# Reading a nanobody interface on a DUF982 domain, swap by swap

The target is a DUF982 domain-containing protein from Rhizobiaceae, and the binder is a nanobody, a single antibody domain that grips mainly with three loops, CDR1 to CDR3. Residues are numbered straight along each chain, not by an antibody scheme.

Target sequence: MASVITILFSSRWRRSVNVGTDDLLSLQIRGPADAIRHMRENFRCKSGPTYWHAFELCHAAVRGELQTEFARAPFVAACAEDDAVARGG

Starting nanobody: QVQLQESGGGLVQAGGSLRLSCAASGTISGPYPMGWYRQAPGKEREFVATITFTGIPFYADSVKGRFTISRDNAKNTVYLQMNSLKPEDTAVYYCAVDSYDRIEERYWGQGTQVTVSS

Predicted complex (target, then binder):
Amino acid sequence: MASVITILFSSRWRRSVNVGTDDLLSLQIRGPADAIRHMRENFRCKSGPTYWHAFELCHAAVRGELQTEFARAPFVAACAEDDAVARGG
Amino acid sequence: QVQLQESGGGLVQAGGSLRLSCAASGTISGPYPMGWYRQAPGKEREFVATITFTGIPFYADSVKGRFTISRDNAKNTVYLQMNSLKPEDTAVYYCAVDSYDRIEERYWGQGTQVTVSS
């Protein structure tokens, strides 16, 4: 039997993460819920240990199992790896 | 349809240990976290521990250092080693699987009773 659980959709990092190659076209990712959506919708490569680490920790953060701030660095690392795929392709 | 089978509950003296197991079966797509929750009479169900598919554990403060969560992905099974048990740990313990596709949904087992006597 499934039930509905509370998700911390509005949790925010102390500093947003800017994603994108152009400051005028960049997106601000403000917290773990935004990060999950961004990784689902916009990442070019959704595999490998850096991606999964960020994905799992952002999910744990939105469930309140991990302090919100601790998911930021893993997400930054995943973004950097995904950007390298786009540039080095 | 996900089915969860818990086992390992029982009656134990304070200071003792128990190991809970939960096997997941049925239609489960992709990697998913698994965990344990507990509910004492007259209280709300509370988080005990979860573990990600890749093995990262998270614990409630009340059980840190006493409980250890682990998983065997080949068997789709999660374990909870409970040491230094206290009467306050008495509860029905529920296994759960969370969905990454529908992050608001959690699937529950039927529960296994853990009773810690003084």
């Amino acid at each position: 039997m499934a039930s509905v659980i509370t998700i911390l959709f509005s949790s925010r990092w102390r500093r947003s993460v800017n994603v994108g190659t152009d400051d005028l076209l960049s997106l601000q990712i403000r917290g773990p819920a935004d990060a999950i959506r961004h990784m689902r919708e916009n990442f070019r490569c959704k595999s490998g240990p850096t991606y999964w680490h960020a994905f799992e920790l952002c999910h744990a953060a939105v469930r309140g199992e991990l302090q919100t701030e601790f998911a930021r660095a893993p997400f930054v690392a995943a973004c950097a790896e995904d950007d390298a795929v786009a540039r080095g392709g | 349809q996900v089915q969860l089978q818990e086992s390992g509950g029982g009656l134990v003296q304070a200071g003792g240990s128990l190991r809970l197991s939960c096997a997941a079966s049925g239609t489960i797509s992709g990697p998913y976290p698994m965990g344990w929750y507990r509910q004492a009479p007259g209280k709300e169900r509370e988080f005990v521990a979860t573990i990600t598919f890749t093995g990262i554990p998270f614990y409630a403060d009340s059980v840190k250092g006493r409980f250890t969560i682990s998983r065997d992905n080949a068997k789709n099974t999660v374990y909870l080693q409970m040491n230094s048990l206290k009467p306050e740990d008495t509860a029905v313990y529920y296994c759960a699987v969370d969905s990454y596709d529908r992050i608001e949904e959690r699937y529950w087992g039927q529960g296994t009773q853990v009773t810690v006597s003084s």

In the starting model, CDR3 runs beside the target's first strand. Binder R106 and W108 share backbone hydrogen bonds with target S3 and M1, and E104 does the same with I5. R106 also forms a salt bridge with target E65, while D98 forms one with R63. Y100 packs on F55 and H59, and I103 reaches I7, F9 and H59. CDR2 covers a neighboring patch, with T52 and T54 at target E56 and F58 over L57, A60, E65 and L66. In CDR1, P31 packs on W52.

Structures and outcomes here are all computed, the outcomes from interface scores, and nothing was measured at the bench. Each variant is compared with the running best, the most favored design up to that point.

1. What does E105L do, trading an acid for a greasy side chain in CDR3? Prediction: E105L is disfavored by the calculation, so the start remains the running best. E105 only grazes target S3, and L105 does little more, brushing S3 and V4. Elsewhere, Y100 loses its backbone hydrogen bond to R40, and E104 trades I7 and F9 for V4. A likely reason is that leucine finds too little greasy surface here to repay those losses.

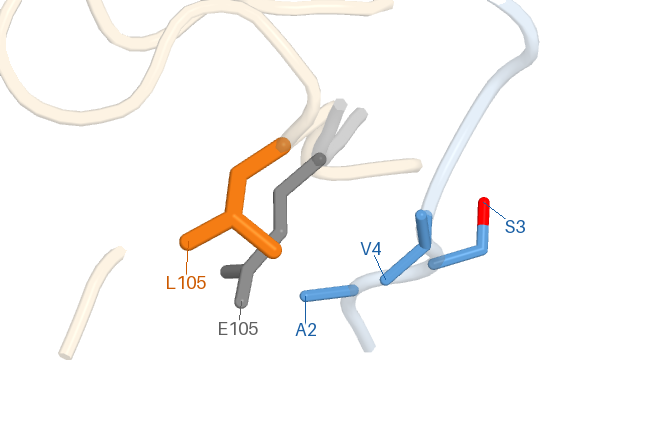
The E105L swap near target residues A2, S3 and V4, with the old side chain in gray, the new one in orange and the target in blue. The close-ups each come from a single predicted structure, whose polar contacts are dashed; the text follows the consensus of the predictions, so the two can differ.

2. What does F58I do, replacing an aromatic ring in CDR2 with a smaller aliphatic side chain? Prediction: F58I is strongly favored, and it becomes the running best. The broad contact of F58 shrinks to packing on target L66, and T50 lets go of E65. In exchange, Y37 packs on E65, I56 on H53, and Y100 gains a hydrogen bond to E56. Perhaps the smaller side chain lets its neighbors settle better, though the contacts alone do not account for so large a gain.

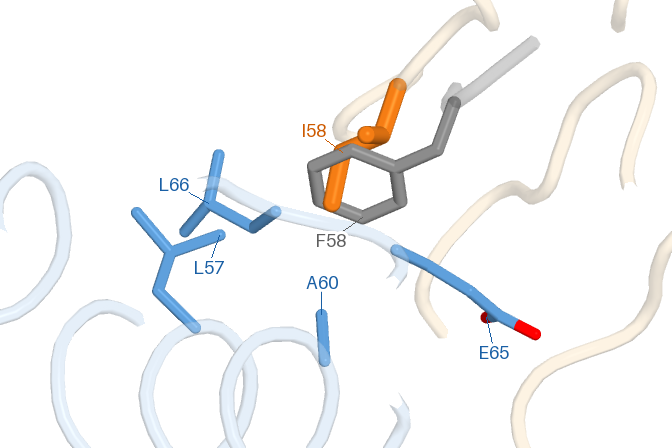
The F58I swap beside target residues L57, A60, E65 and L66.

3. What does I103Y do, putting a larger, partly polar ring in the middle of CDR3? Prediction: I103Y is strongly disfavored, and the running best stays. I103 packs on target I7, F9 and H59, whereas Y103 finds no lasting partner. In CDR2, T52 and T54 also lose their hydrogen bonds to E56. The tyrosine is probably too bulky for a place that suits isoleucine.

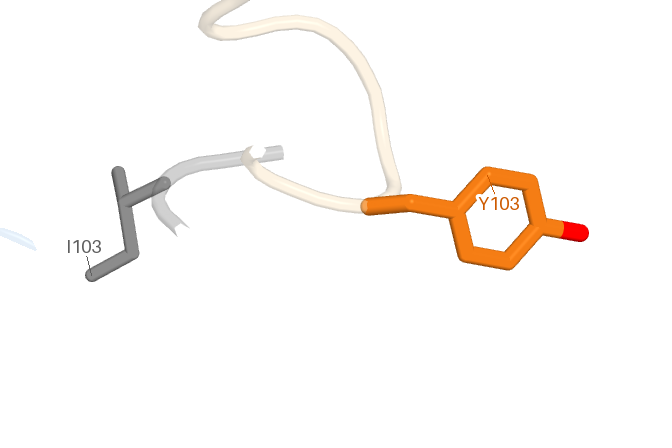
The I103Y swap, with the old binder laid onto the new pose and no target residue close enough to be drawn.

4. What does F53Y do, adding a hydroxyl to a CDR2 ring? Prediction: F53Y is neither favored nor disfavored, and it is not carried forward. Residue 53 meets target E56 through its own backbone, and that hydrogen bond is the same before and after. Since the side chain makes no listed contact, the added hydroxyl plausibly has little to act on.

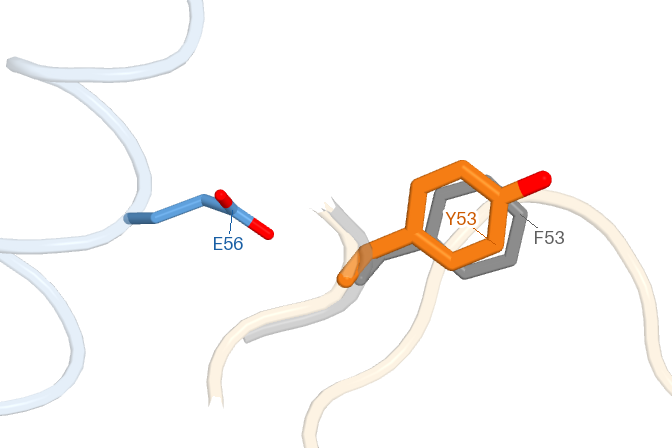
The F53Y swap beside target residue E56.

5. What does R106F do, replacing a positive charge in CDR3 with an aromatic ring? Prediction: R106F is strongly disfavored, leaving the running best in place. R106 pairs with target E65, packs on I5 and shares a backbone hydrogen bond with S3, despite having the like charge of R63 nearby. The variant's pose is too uncertain to read its new contacts. Phenylalanine carries no charge, so it cannot replace the salt bridge, which probably matters.

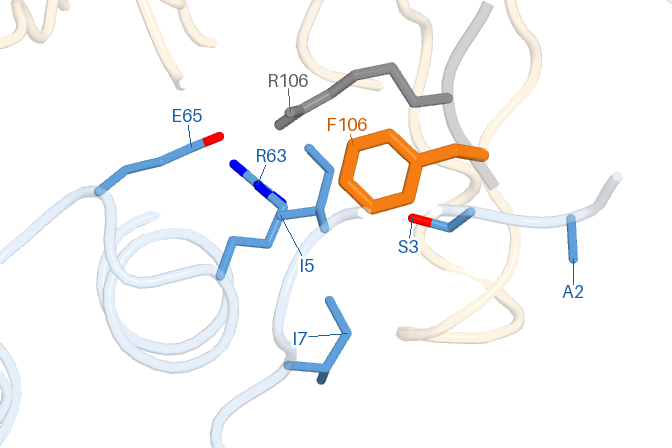
The R106F swap among target residues A2, S3, I5, I7, R63 and E65.

6. What do P31V, I56T and D98G do together, across all three loops? Prediction: the trio is strongly disfavored, and the running best holds. Before the swaps, P31 packs on target W52, I56 on H53, and D98 forms its salt bridge with R63. No reliable pose emerges afterward. Glycine has no charge to offer R63, a likely part of the loss, but the three effects cannot be separated.

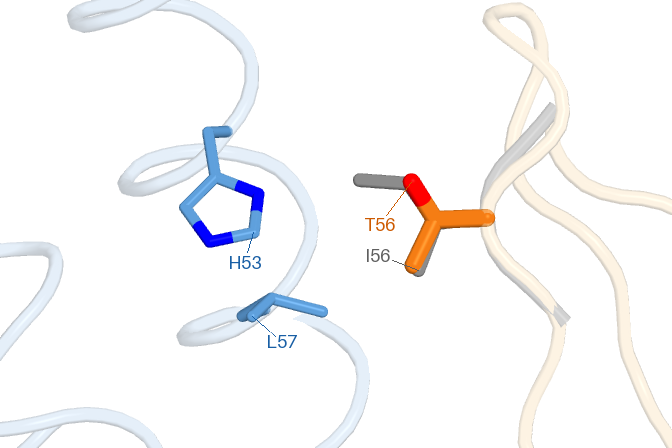
The I56T swap near target residues H53 and L57, with the variant laid onto the earlier design's pose.

7. What does I58D do, placing an acid at the CDR2 position that now holds isoleucine? Prediction: I58D is strongly disfavored, so I58 stays in the running best. I58 packs on target L66, and the model cannot place the aspartate variant with confidence. A charged side chain is a poor match for greasy L66, which offers a simple explanation.

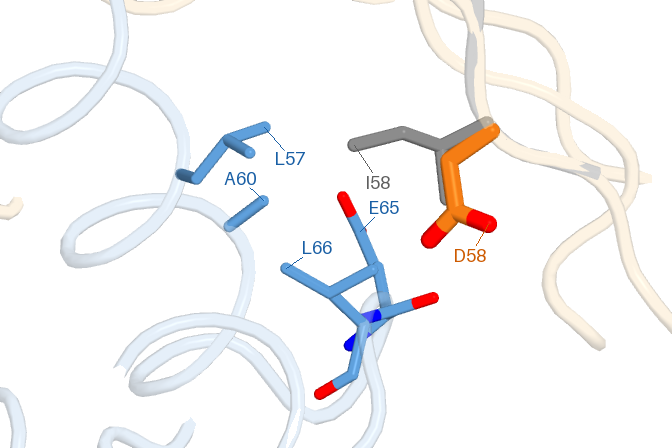
The I58D swap beside target residues L57, A60, E65 and L66, with the variant laid onto the earlier design's pose.

8. What do P33S, D98L and Y107K do together, one in CDR1 and two in CDR3? Prediction: this trio is disfavored, and the running best is unchanged. Residue 33 grazes target R63 either way. L98 still packs on R63 but without the salt bridge, and K107 drops the packing of Y107 on M1 and A2. T50 and T54 gain contacts with E65 and E56, while Y37, I58 and I103 lose some of theirs. The missing charge pair may contribute, but no single swap can be blamed.

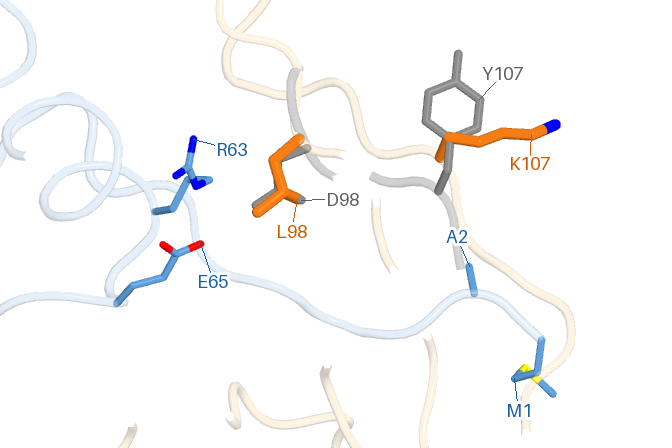
The D98L and Y107K swaps near target residues M1, A2, R63 and E65.

9. What do R102N, E104G and E105L do together, changing a stretch of CDR3? Prediction: the trio is favored, and all three swaps enter the running best. Residue 102 has no steady contact before or after. G104 keeps the backbone hydrogen bond with target I5 but gives up packing on I7, and L105 touches A2 and S3 only lightly. T54 gains a backbone hydrogen bond to E56, while some packing by T54, I56 and I103 disappears. These contacts do not explain the gain, and it cannot be assigned to one swap.

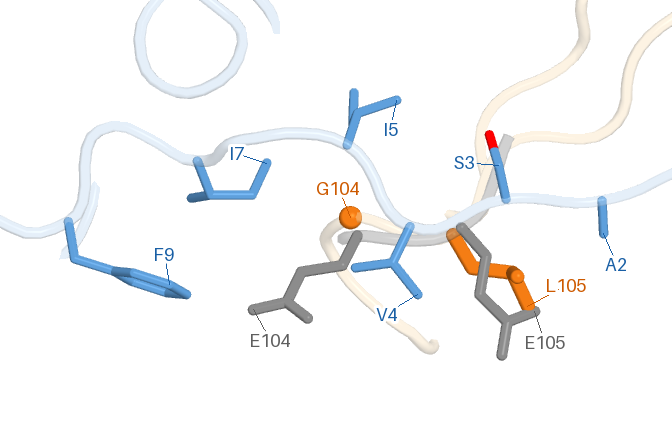
The E104G and E105L swaps along target residues A2, S3, V4, I5, I7 and F9.

10. What do P33A, I103D and L105E do together, the last restoring the starting residue? Prediction: the trio is disfavored, and none of it is kept. D103 forms a salt bridge with target R40 but abandons the packing of I103 on I7 and H59. Residues 33 and 105 make only light contacts throughout. T50 and T54 gain packing on E65 and E56, while Y37 loses E65. The new charge pair perhaps fails to repay the lost greasy contact, though the swaps came together.

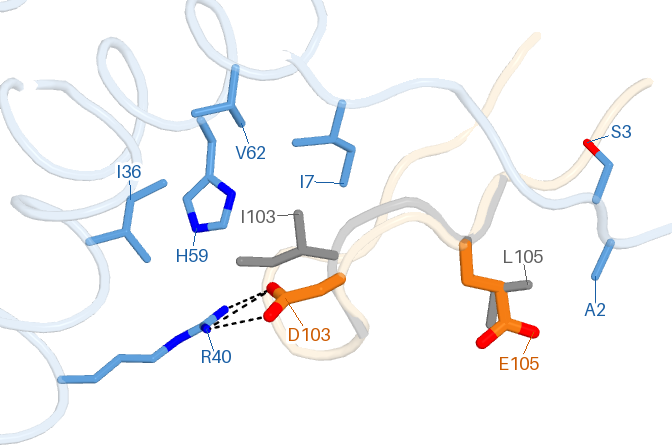
The I103D and L105E swaps near target residues A2, S3, I7, I36, R40, H59 and V62.

11. What do T52M, I58T and Y100F do together, two in CDR2 and one in CDR3? Prediction: they are strongly disfavored, and the running best stands. T52 packs on target E56 and I58 on L66. Y100 packs on W52, F55, E56 and H59, and hydrogen-bonds to E56 and, through its backbone, to R40. The variant's own contacts are too unsure to describe. Phenylalanine lacks tyrosine's hydroxyl, one possible cost among three mixed effects.

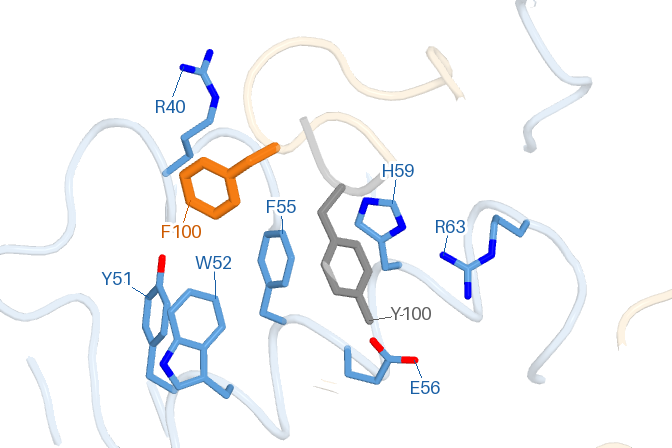
The Y100F swap among target residues R40, Y51, W52, F55, E56, H59 and R63.

12. What does Y100M do, exchanging the same tyrosine for a flexible, greasy side chain? Prediction: Y100M is strongly disfavored, and Y100 remains in the running best. M100 still packs on target F55, E56 and H59, but loses W52 and both hydrogen bonds. T54 also loses its hydrogen bonds to E56, while D98 gains packing on H59 and D101 a backbone hydrogen bond to R40. Methionine has neither a ring nor a hydroxyl, which likely explains much of the loss.

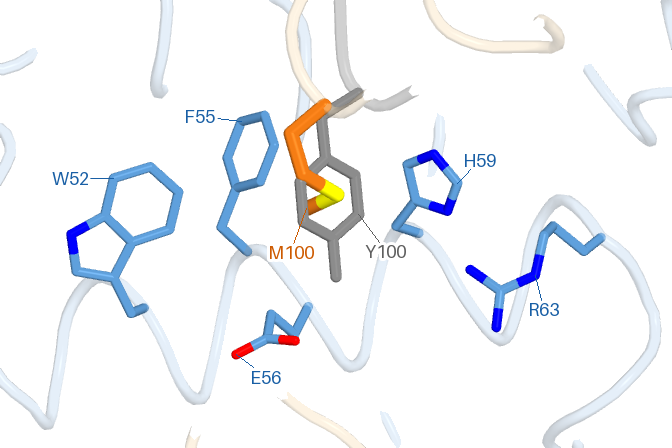
The Y100M swap beside target residues W52, F55, E56, H59 and R63.

13. What do T50V, I58V and D98Y do together, spanning CDR2 and CDR3? Prediction: the trio is strongly disfavored, and the running best persists. T50 only skims target R63 and E65, I58 packs on L66, and D98 holds R63 in a salt bridge. The variant yields no trustworthy pose. Tyrosine cannot supply the negative charge of D98, a plausible factor, but the swaps are not isolated.

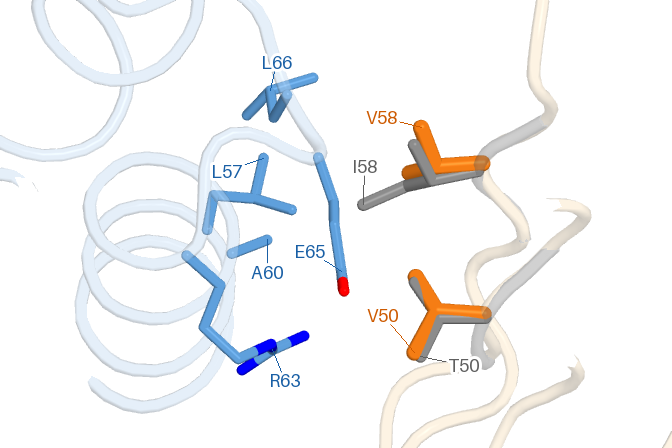
The T50V and I58V swaps near target residues L57, A60, R63, E65 and L66, with the variant laid onto the earlier design's pose.

14. What do I58T, D98A and R106Q do together? Prediction: they are strongly disfavored, and the running best is retained. The swaps replace the packing of I58 on target L66 and both charged partners, D98 for R63 and R106 for E65. The resulting interface cannot be read with confidence. Losing two salt bridges is a reasonable suspect, though I58T may add to the damage.

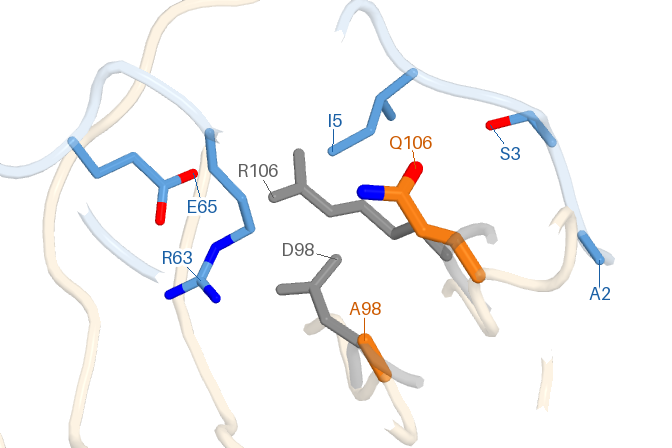
The D98A and R106Q swaps near target residues A2, S3, I5, R63 and E65, with the variant laid onto the earlier design's pose.

15. What does I103Y do when tried again, now in the updated CDR3? Prediction: I103Y is again strongly disfavored, and I103 stays. This time Y103 packs on target R40, but the contacts of I103 with I7 and H59 are gone. As before, the larger, more polar side chain seems a poor substitute for compact, greasy isoleucine.

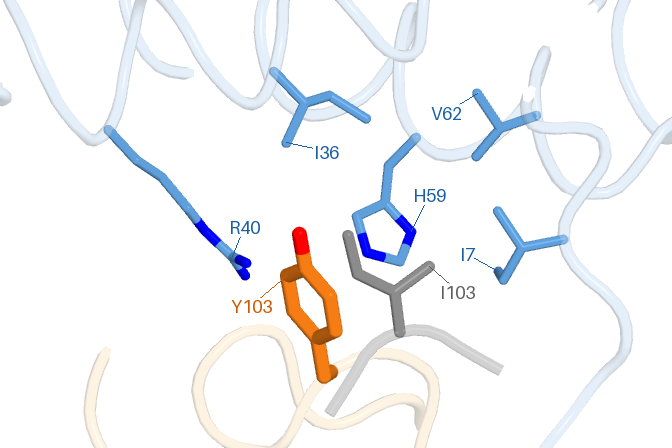
The I103Y swap in the updated design, near target residues I7, I36, R40, H59 and V62.

16. What does G104I do, giving the CDR3 glycine a bulky aliphatic side chain? Prediction: G104I is disfavored, and G104 remains. I104 packs on target V4 and I7 and keeps the backbone hydrogen bond with I5. D98 gains H59 and D101 gains R40, yet I103 loses I7. The added bulk may disturb its neighbor, but the contacts do not clearly explain the result.

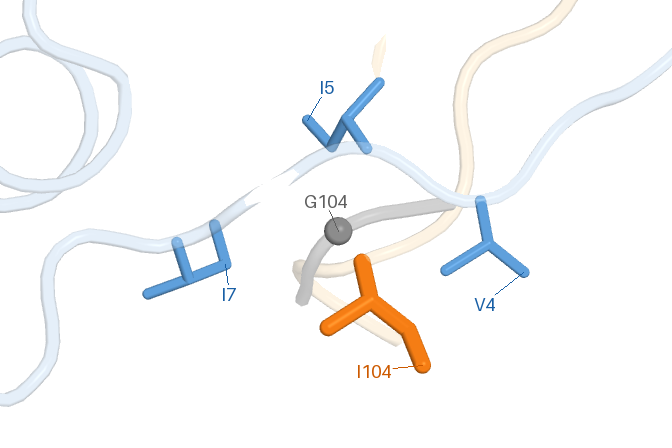
The G104I swap beside target residues V4, I5 and I7.

The overall best is therefore the design from variant 9, which carries F58I, R102N, E104G and E105L. The calculation strongly favors it over the start, and its modelled interface is confident.

Final nanobody: QVQLQESGGGLVQAGGSLRLSCAASGTISGPYPMGWYRQAPGKEREFVATITFTGIPIYADSVKGRFTISRDNAKNTVYLQMNSLKPEDTAVYYCAVDSYDNIGLRYWGQGTQVTVSS

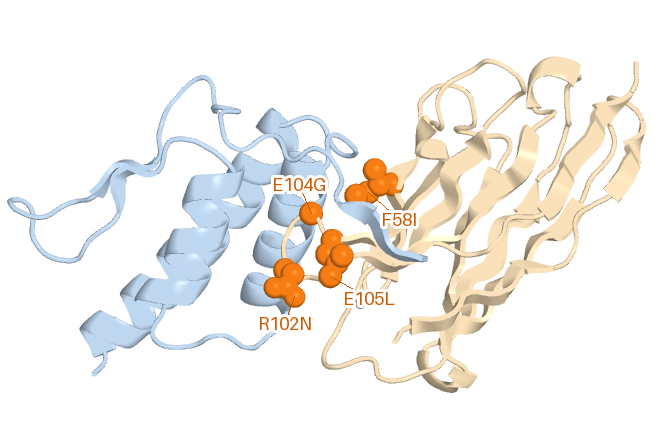
The whole final complex, with the target in pale blue, the binder in pale orange and the side chains that differ from the start as orange spheres.

What does this target want from a binder? The predictions favor an isoleucine at 58 against target L66: phenylalanine and aspartate each fare worse alone, while valine and threonine lose only in company. They also favor isoleucine at 103, near I7 and H59. Tyrosine fails there twice, and aspartate fails within a trio.

Y100 should keep both its ring and its hydroxyl near W52, F55, E56 and H59; methionine is clearly disfavored, and phenylalanine is less certain because it came with other swaps. R106 should stay positive to face E65, since phenylalanine loses alone and glutamine loses in a group. An acid at 98 suits R63, and every replacement is disfavored, though never tested by itself.

Along the first strand, backbone pairing matters more visibly than side-chain bulk. Glycine at 104 is preferred to isoleucine, although its arrival was part of a trio. Leucine at 105 depends on context: it loses alone in the start, yet belongs to the favored trio. Position 53 tolerates either phenylalanine or tyrosine. The main things to avoid are charge at 58, bulk at 103 and the loss of either salt bridge.